A binder for this site on the bacterial secretion protein HlyD faces a mixed chemical problem. Greasy methionine, valine and proline side chains lie among charged arginine, lysine and aspartate, on strands and loops whose backbone also offers hydrogen bonds.

Target sequence: MNYKTLTLTLLLGLATHTNLQAEEMMHHEGHDMSQTGEMSEQAAMVMTKGVITRLDEGSGKVGIKHEAIENLKMPAMTMVFRVADPALLQDLKVGDAVRFHAENPAGKLTVTAIQPQ

Starting nanobody: EVQLLESGGGEVQPGGSLRLSCAASGFTISDANMSWYRQAPGKQREWVSVINKAGETGYAESVKGRFTISRDNAKNTLYLQMSSLRAEDTAVYYCAKMWDESDEPFENYWGQGTLVTVKP

Every verdict on binding here is computed from structures that are themselves predicted, and nothing is measured. Numbering is sequential along each chain, and residues belong to the nanobody unless marked as the target's. Each variant is built on the running best, initially the starting design.

## Variant 1: position 33

We begin with leucine in place of Asn33, a CDR1 residue that rests against target Met77 and hydrogen-bonds to the backbone of target Thr78. The predicted call is no real difference, so the starting design stays.

Leucine holds no steady contact, and the pose shifts, bringing framework Gln39 and Gln44 into hydrogen bonds with target backbone. These gains may offset the loss.

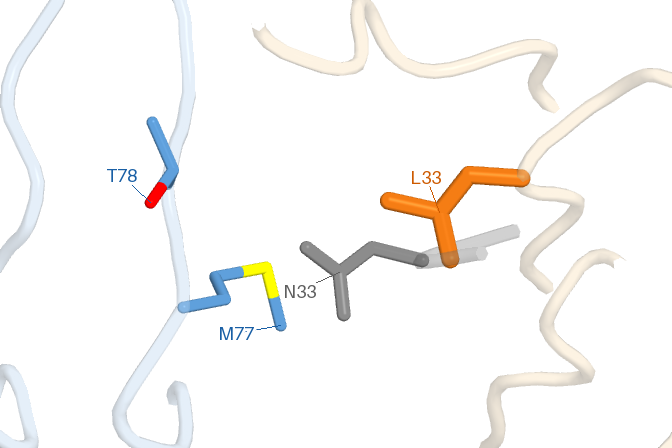
Leucine (orange, new) in place of Asn33 (gray, old), with target Met77 and Thr78 (blue). Only one of the repeated predictions is pictured each time, with dashes for its possible hydrogen bonds; only those that persist from model to model count as bonds in the text.

## Variant 2: positions 106 and 108

In CDR3, Phe106 lies across target Arg54, Asp56, Lys61, Val62, Gly63 and Val80, while Asn108 grazes target Val80. Consider tyrosine in place of Phe106 with isoleucine in place of Asn108, a pair that tends to worsen predicted binding and is dropped.

Tyrosine covers less of the patch, and Glu107 loses its salt bridge to target Lys61. The added hydroxyl may fit poorly, though neither swap is isolated.

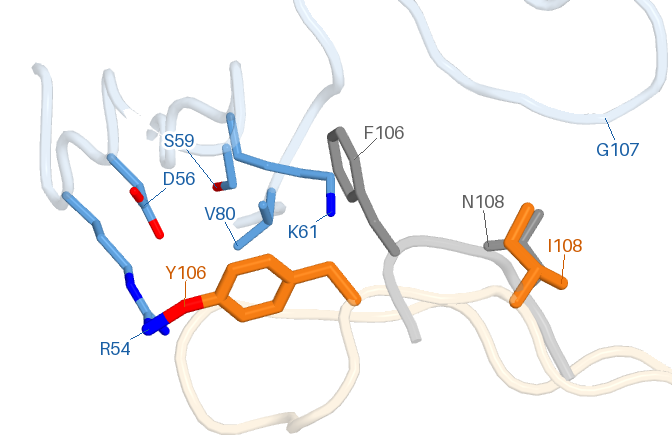
Tyrosine in place of Phe106 and isoleucine in place of Asn108, old binder overlaid on the new pose, near target Arg54, Lys61, Val80 and Gly107.

## Variant 3: position 52

Next comes isoleucine in place of Asn52, which in CDR2 touches target Pro75 and hydrogen-bonds to the backbone of target Ala76. Modelled binding is likely on par with the running best, which stands.

Isoleucine makes no lasting contact, suggesting that this design can manage without the asparagine's bond.

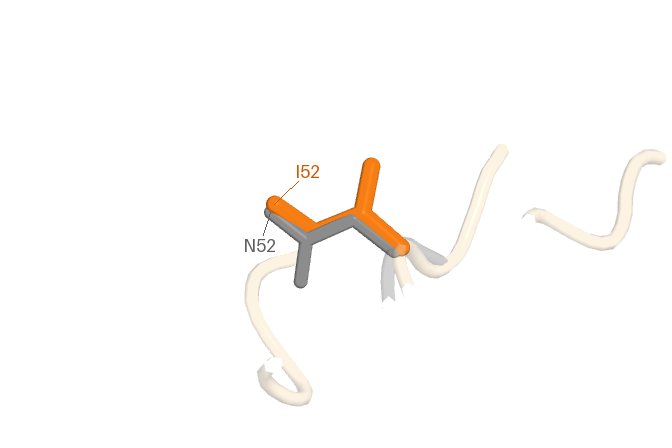
Isoleucine in place of Asn52, old binder overlaid on the new pose, with no target residue near enough to draw.

## Variant 4: positions 33 and 107

Aspartate in place of Asn33 and alanine in place of Glu107 alter the partners of target Thr78 and Lys61, respectively. The computed result is a probable wash, and neither is kept.

Aspartate, shaped like asparagine, preserves its contacts. Alanine gives up the salt bridge, which therefore seems dispensable here.

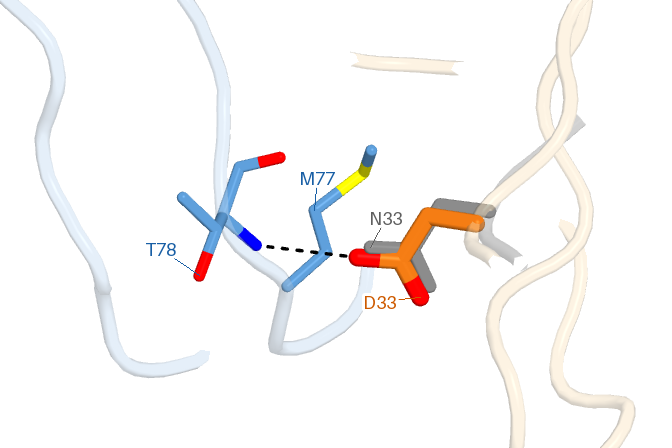
Aspartate in place of Asn33, with target Met77 and Thr78.

## Variant 5: position 106

Now try leucine in place of Phe106, whose ring spans the target's strands and whose backbone bonds to target Lys61. The predicted call is better, making this the running best.

Leucine touches only target Arg54, Lys61 and Val80. However, the backbones of Glu101, Asp103 and Glu104 now hydrogen-bond to target Arg54, replacing its salt bridge with Glu104. The benefit plausibly comes from CDR3 settling around that arginine.

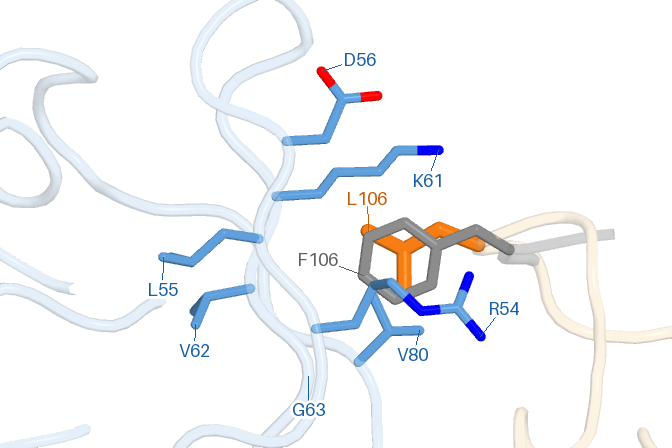
Leucine in place of Phe106, among target Arg54, Lys61 and Val80.

## Variant 6: positions 99, 101 and 106

Trp99 covers target Thr53, Arg54, Gly63, Thr78 and Val80, while Glu101 and Leu106 also meet that arginine. Consider glutamate in place of Trp99, tyrosine in place of Glu101 and threonine in place of Leu106, which together worsen predicted binding greatly and are discarded.

No reliable pose emerges. Losing two hydrophobic side chains from the target's strands is a plausible cause.

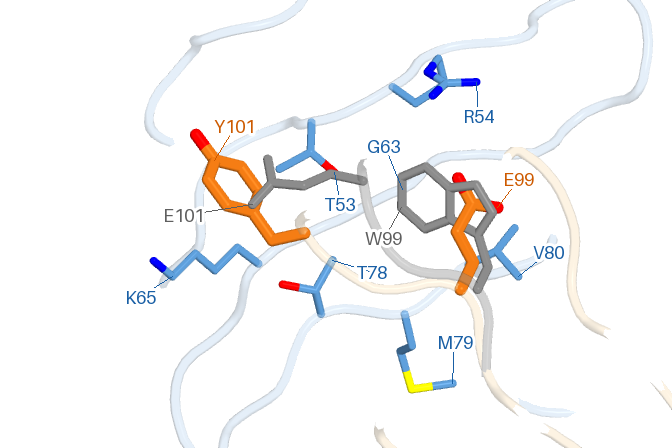
Glutamate in place of Trp99 and tyrosine in place of Glu101, overlaid on the earlier pose near target Thr53, Arg54 and Val80.

## Variant 7: positions 33, 59 and 106

This variant has lysine in place of Asn33, aspartate in place of Tyr59 and asparagine in place of Leu106. The old residues respectively bond to target Thr78, brush target Leu72 and lean on the strands. Predicted binding is far looser than for the running best, which stays.

The complex cannot be modelled with confidence. A polar residue at 106 or a long cation at 33 could be responsible.

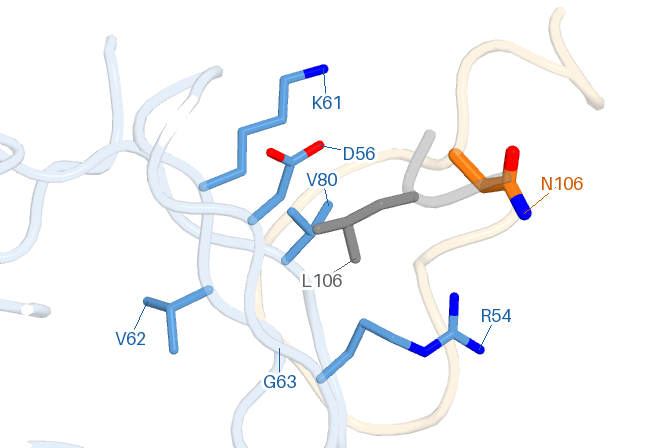
Asparagine in place of Leu106, overlaid on the earlier pose near target Arg54, Lys61 and Val80.

## Variant 8: positions 56 and 99

Phenylalanine in place of Glu56 changes a contact with target Pro75, and glutamate in place of Trp99 changes the broad contact with the strands. The prediction is a severe impairment, so both are dropped.

Again no dependable pose appears. Glu99 is shared with variant 6, hinting that a carboxylate cannot stand in for the large ring.

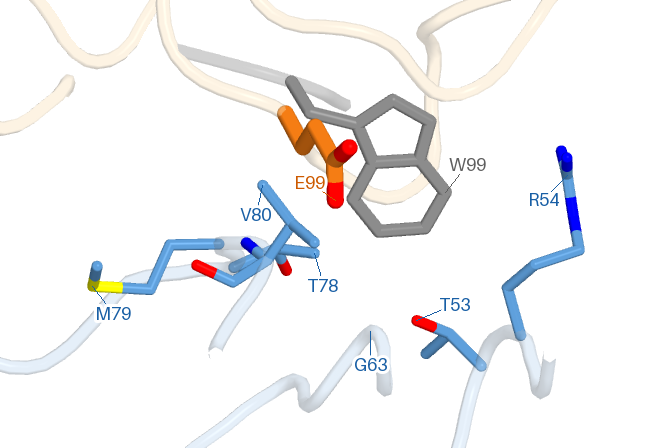
Glutamate in place of Trp99, overlaid on the earlier pose near target Arg54, Thr78 and Val80.

## Variant 9: positions 100, 103 and 108

Take threonine in place of Asp100, tyrosine in place of Asp103 and leucine in place of Asn108. Of the originals, only Asp103 has a steady contact, its backbone bond to target Arg54. The predicted call is much worse, and none is kept.

That bond disappears and the pose moves, pulling Glu46, Trp47 and Asn52 off target Gly107, Leu109 and Pro75. The old residues may help shape CDR3.

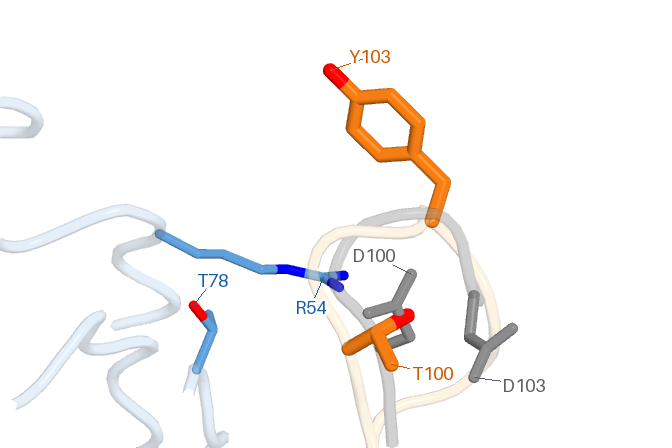
Tyrosine in place of Asp103 and threonine in place of Asp100, old binder overlaid on the new pose, with target Arg54 and Thr78.

## Variant 10: positions 59 and 105

Tyr59 in CDR2 skims target Leu72, and Pro105 in CDR3 has no stable contact. Consider glutamine in place of Tyr59 with glycine in place of Pro105, a pair that tends to improve predicted binding. Both enter the running best.

Gln59 remains peripheral, while the Gly105 backbone bonds to target Arg54. Leu106 trades target Val80 for target Asp56, and Trp99 leaves target Thr53. Glycine's flexibility may help the loop close around the arginine, though the credit cannot be divided.

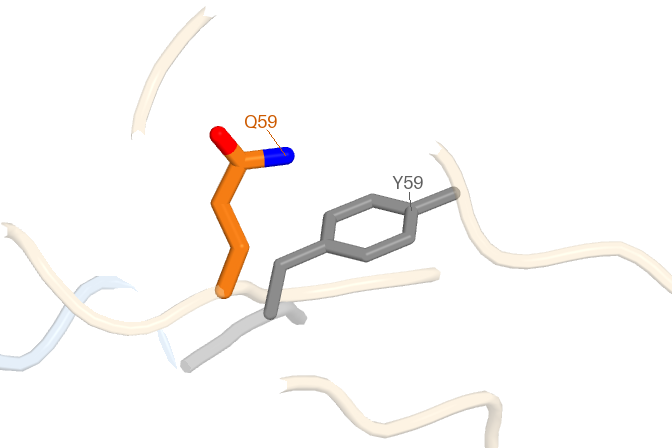
Glutamine in place of Tyr59, with no target residue near enough to draw.

## Variant 11: positions 99 and 106

Here phenylalanine goes in place of both Trp99 and Leu106, which each press against target Arg54 and its neighbors. Modelled binding is likely far looser, leaving the running best unchanged.

Phe99 meets the same target residues as tryptophan, and Phe106 reaches more than leucine, so the contacts do not explain the drop. Tryptophan's larger surface may matter.

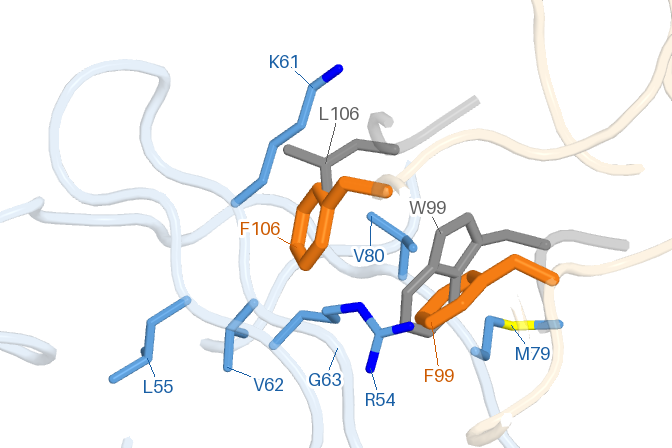
Phenylalanine in place of Trp99 and Leu106, with target Arg54, Lys61, Met79 and Val80.

## Variant 12: positions 57, 59 and 98

The swaps are isoleucine in place of Thr57, lysine in place of Gln59 and leucine in place of Met98. The first two positions graze target Lys73, and Met98 rests on target Met79. A large impairment is predicted, and the set is dropped.

Contacts change too little to explain it. Lys59 might repel target Lys73, or branched leucine might fit less well than flexible methionine.

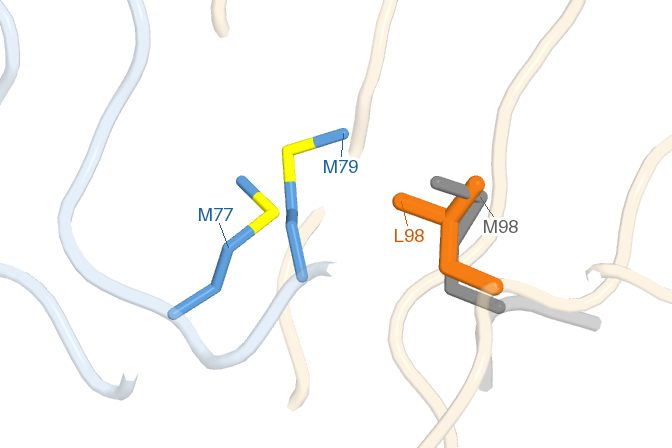
Leucine in place of Met98, with target Met77 and Met79.

## Variant 13: positions 59 and 103

Next are isoleucine in place of Gln59, which brushes target Leu72 and Lys73, and tyrosine in place of Asp103, a backbone partner of target Arg54. The predicted call is much worse, so neither stays.

Ile59 keeps the same light contacts, but both Tyr103 and Gly105 lack their bonds to the arginine. Together with variant 9, this suggests that Tyr103 disturbs the loop.

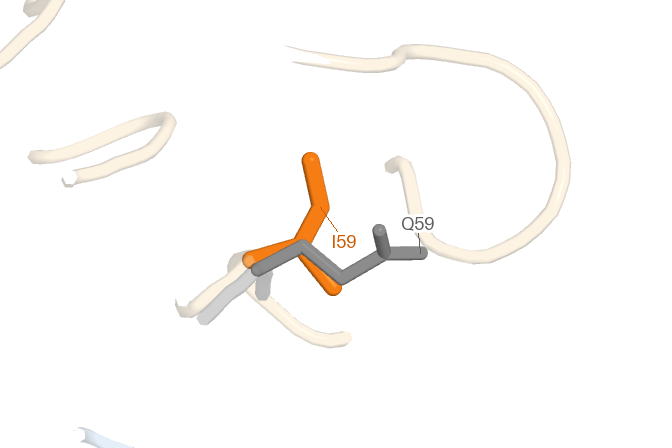
Isoleucine in place of Gln59, with no target residue near enough to draw.

## Variant 14: positions 29, 56 and 106

Ile29 in CDR1 has no steady contact, Glu56 touches target Pro75, and Leu106 meets target Arg54, Asp56 and Lys61. Consider leucine in place of Ile29, methionine in place of Glu56 and phenylalanine in place of Leu106, which together improve predicted binding and become the running best.

Leu29 stays off the interface, and Met56 offers the proline a greasier partner. Phe106 regains its broad coverage and backbone bond to target Lys61. Since leucine is preferred in variant 5, either the ring suits the Gly105 loop better or the other swaps supply the gain.

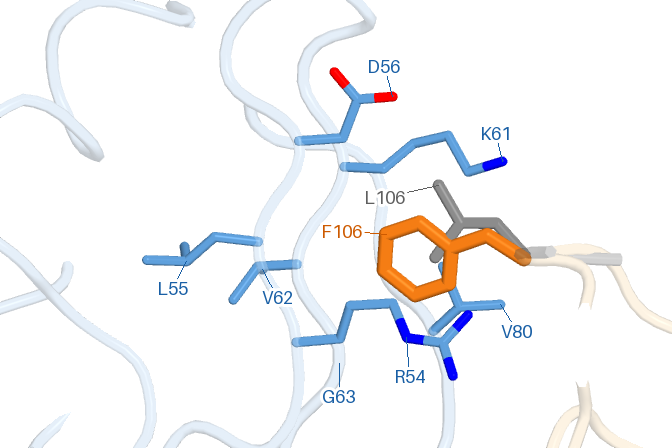
Phenylalanine in place of Leu106, with target Arg54, Asp56, Lys61 and Val80.

## Variant 15: position 106

Now tyrosine goes alone in place of Phe106, the ring spread over the target's strands. Binding is expected to be far looser than for the running best, so phenylalanine stays.

Tyrosine hydrogen-bonds to target Asp56 but lies only against target Arg54, while Asn33 and Glu101 lose hydrogen bonds. Satisfying the hydroxyl apparently pulls the ring from its seat.

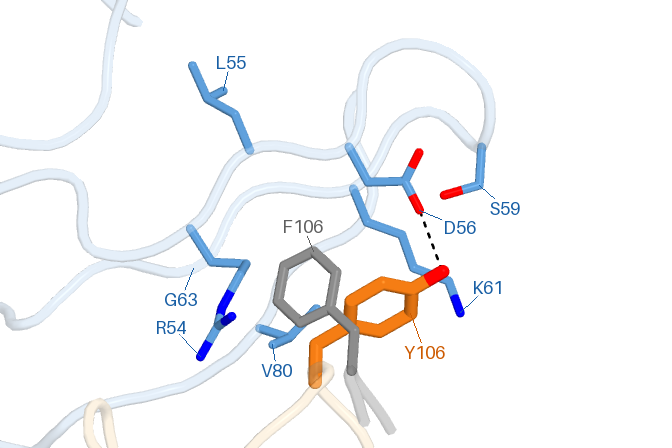
Tyrosine in place of Phe106, with target Arg54, Asp56 and Lys61.

## Variant 16: position 59

Serine in place of Gln59 shortens a side chain that just reaches target Leu72 and Lys73. The computed result is a probable wash, and glutamine is retained.

Serine grazes the same pair, so side-chain length seems to matter little between these two polar residues.

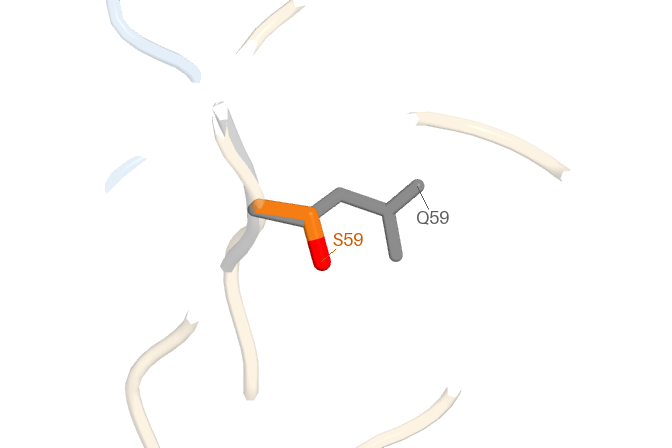
Serine in place of Gln59, with no target residue near enough to draw.

## Variant 17: position 52

We return to isoleucine in place of Asn52, which now touches target Pro75 and Met77 and bonds to the backbone of target Ala76. The predicted call is much worse, and asparagine stays.

Isoleucine again finds no steady contact, but this time the pose shifts and Asn33 loses its hold too, despite new framework contacts. A swap tolerated in variant 3 can evidently be costly in another background.

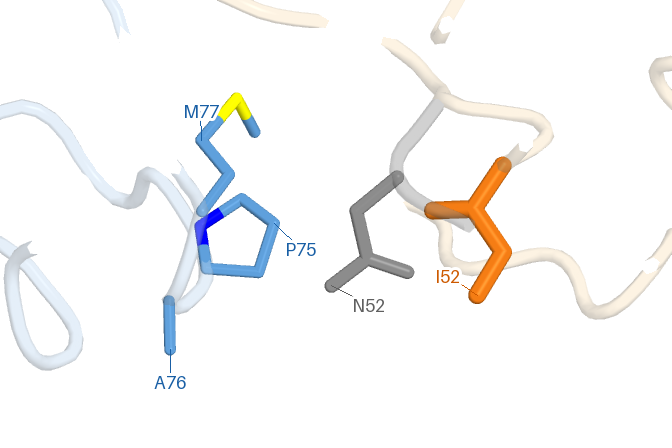
Isoleucine in place of Asn52, with target Pro75, Ala76 and Met77.

## What the predictions favor

The overall best is variant 14, predicted to bind far better than the start. It carries leucine in place of Ile29, methionine in place of Glu56, glutamine in place of Tyr59 and glycine in place of Pro105.

Final sequence: EVQLLESGGGEVQPGGSLRLSCAASGFTLSDANMSWYRQAPGKQREWVSVINKAGMTGQAESVKGRFTISRDNAKNTLYLQMSSLRAEDTAVYYCAKMWDESDEGFENYWGQGTLVTVKP

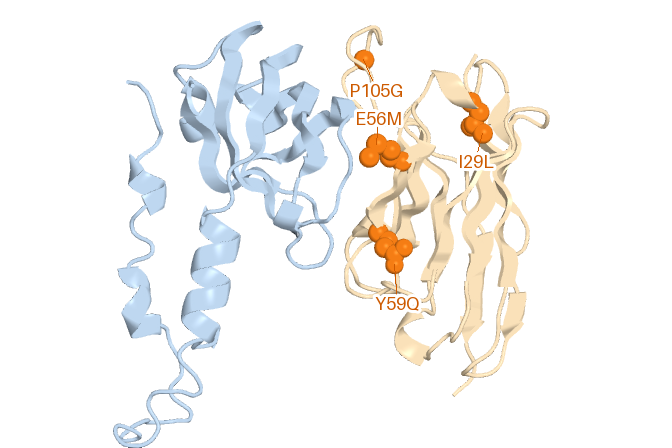
The final complex, target pale blue and binder pale orange, with side chains that differ from the start as orange spheres.

The predictions favor hydrophobic cover on the target's strands, from tryptophan at 99 and phenylalanine or, depending on background, leucine at 106. Between them, they favor a loop containing Asp103 and Gly105 that offers its backbone to target Arg54.

Along target Met74 to Met79, the favored design pairs nonpolar Trp47, Val50, Met56 and Met98 with small hydrogen-bonding residues at 33 and 52. Position 59 accepts glutamine or serine.

The clearest swaps to avoid in this design are tyrosine at 106 and isoleucine at 52. Glutamate or phenylalanine at 99, tyrosine at 103, small polar residues at 106 and charges at 59 are also suspect, though each appears only alongside other swaps.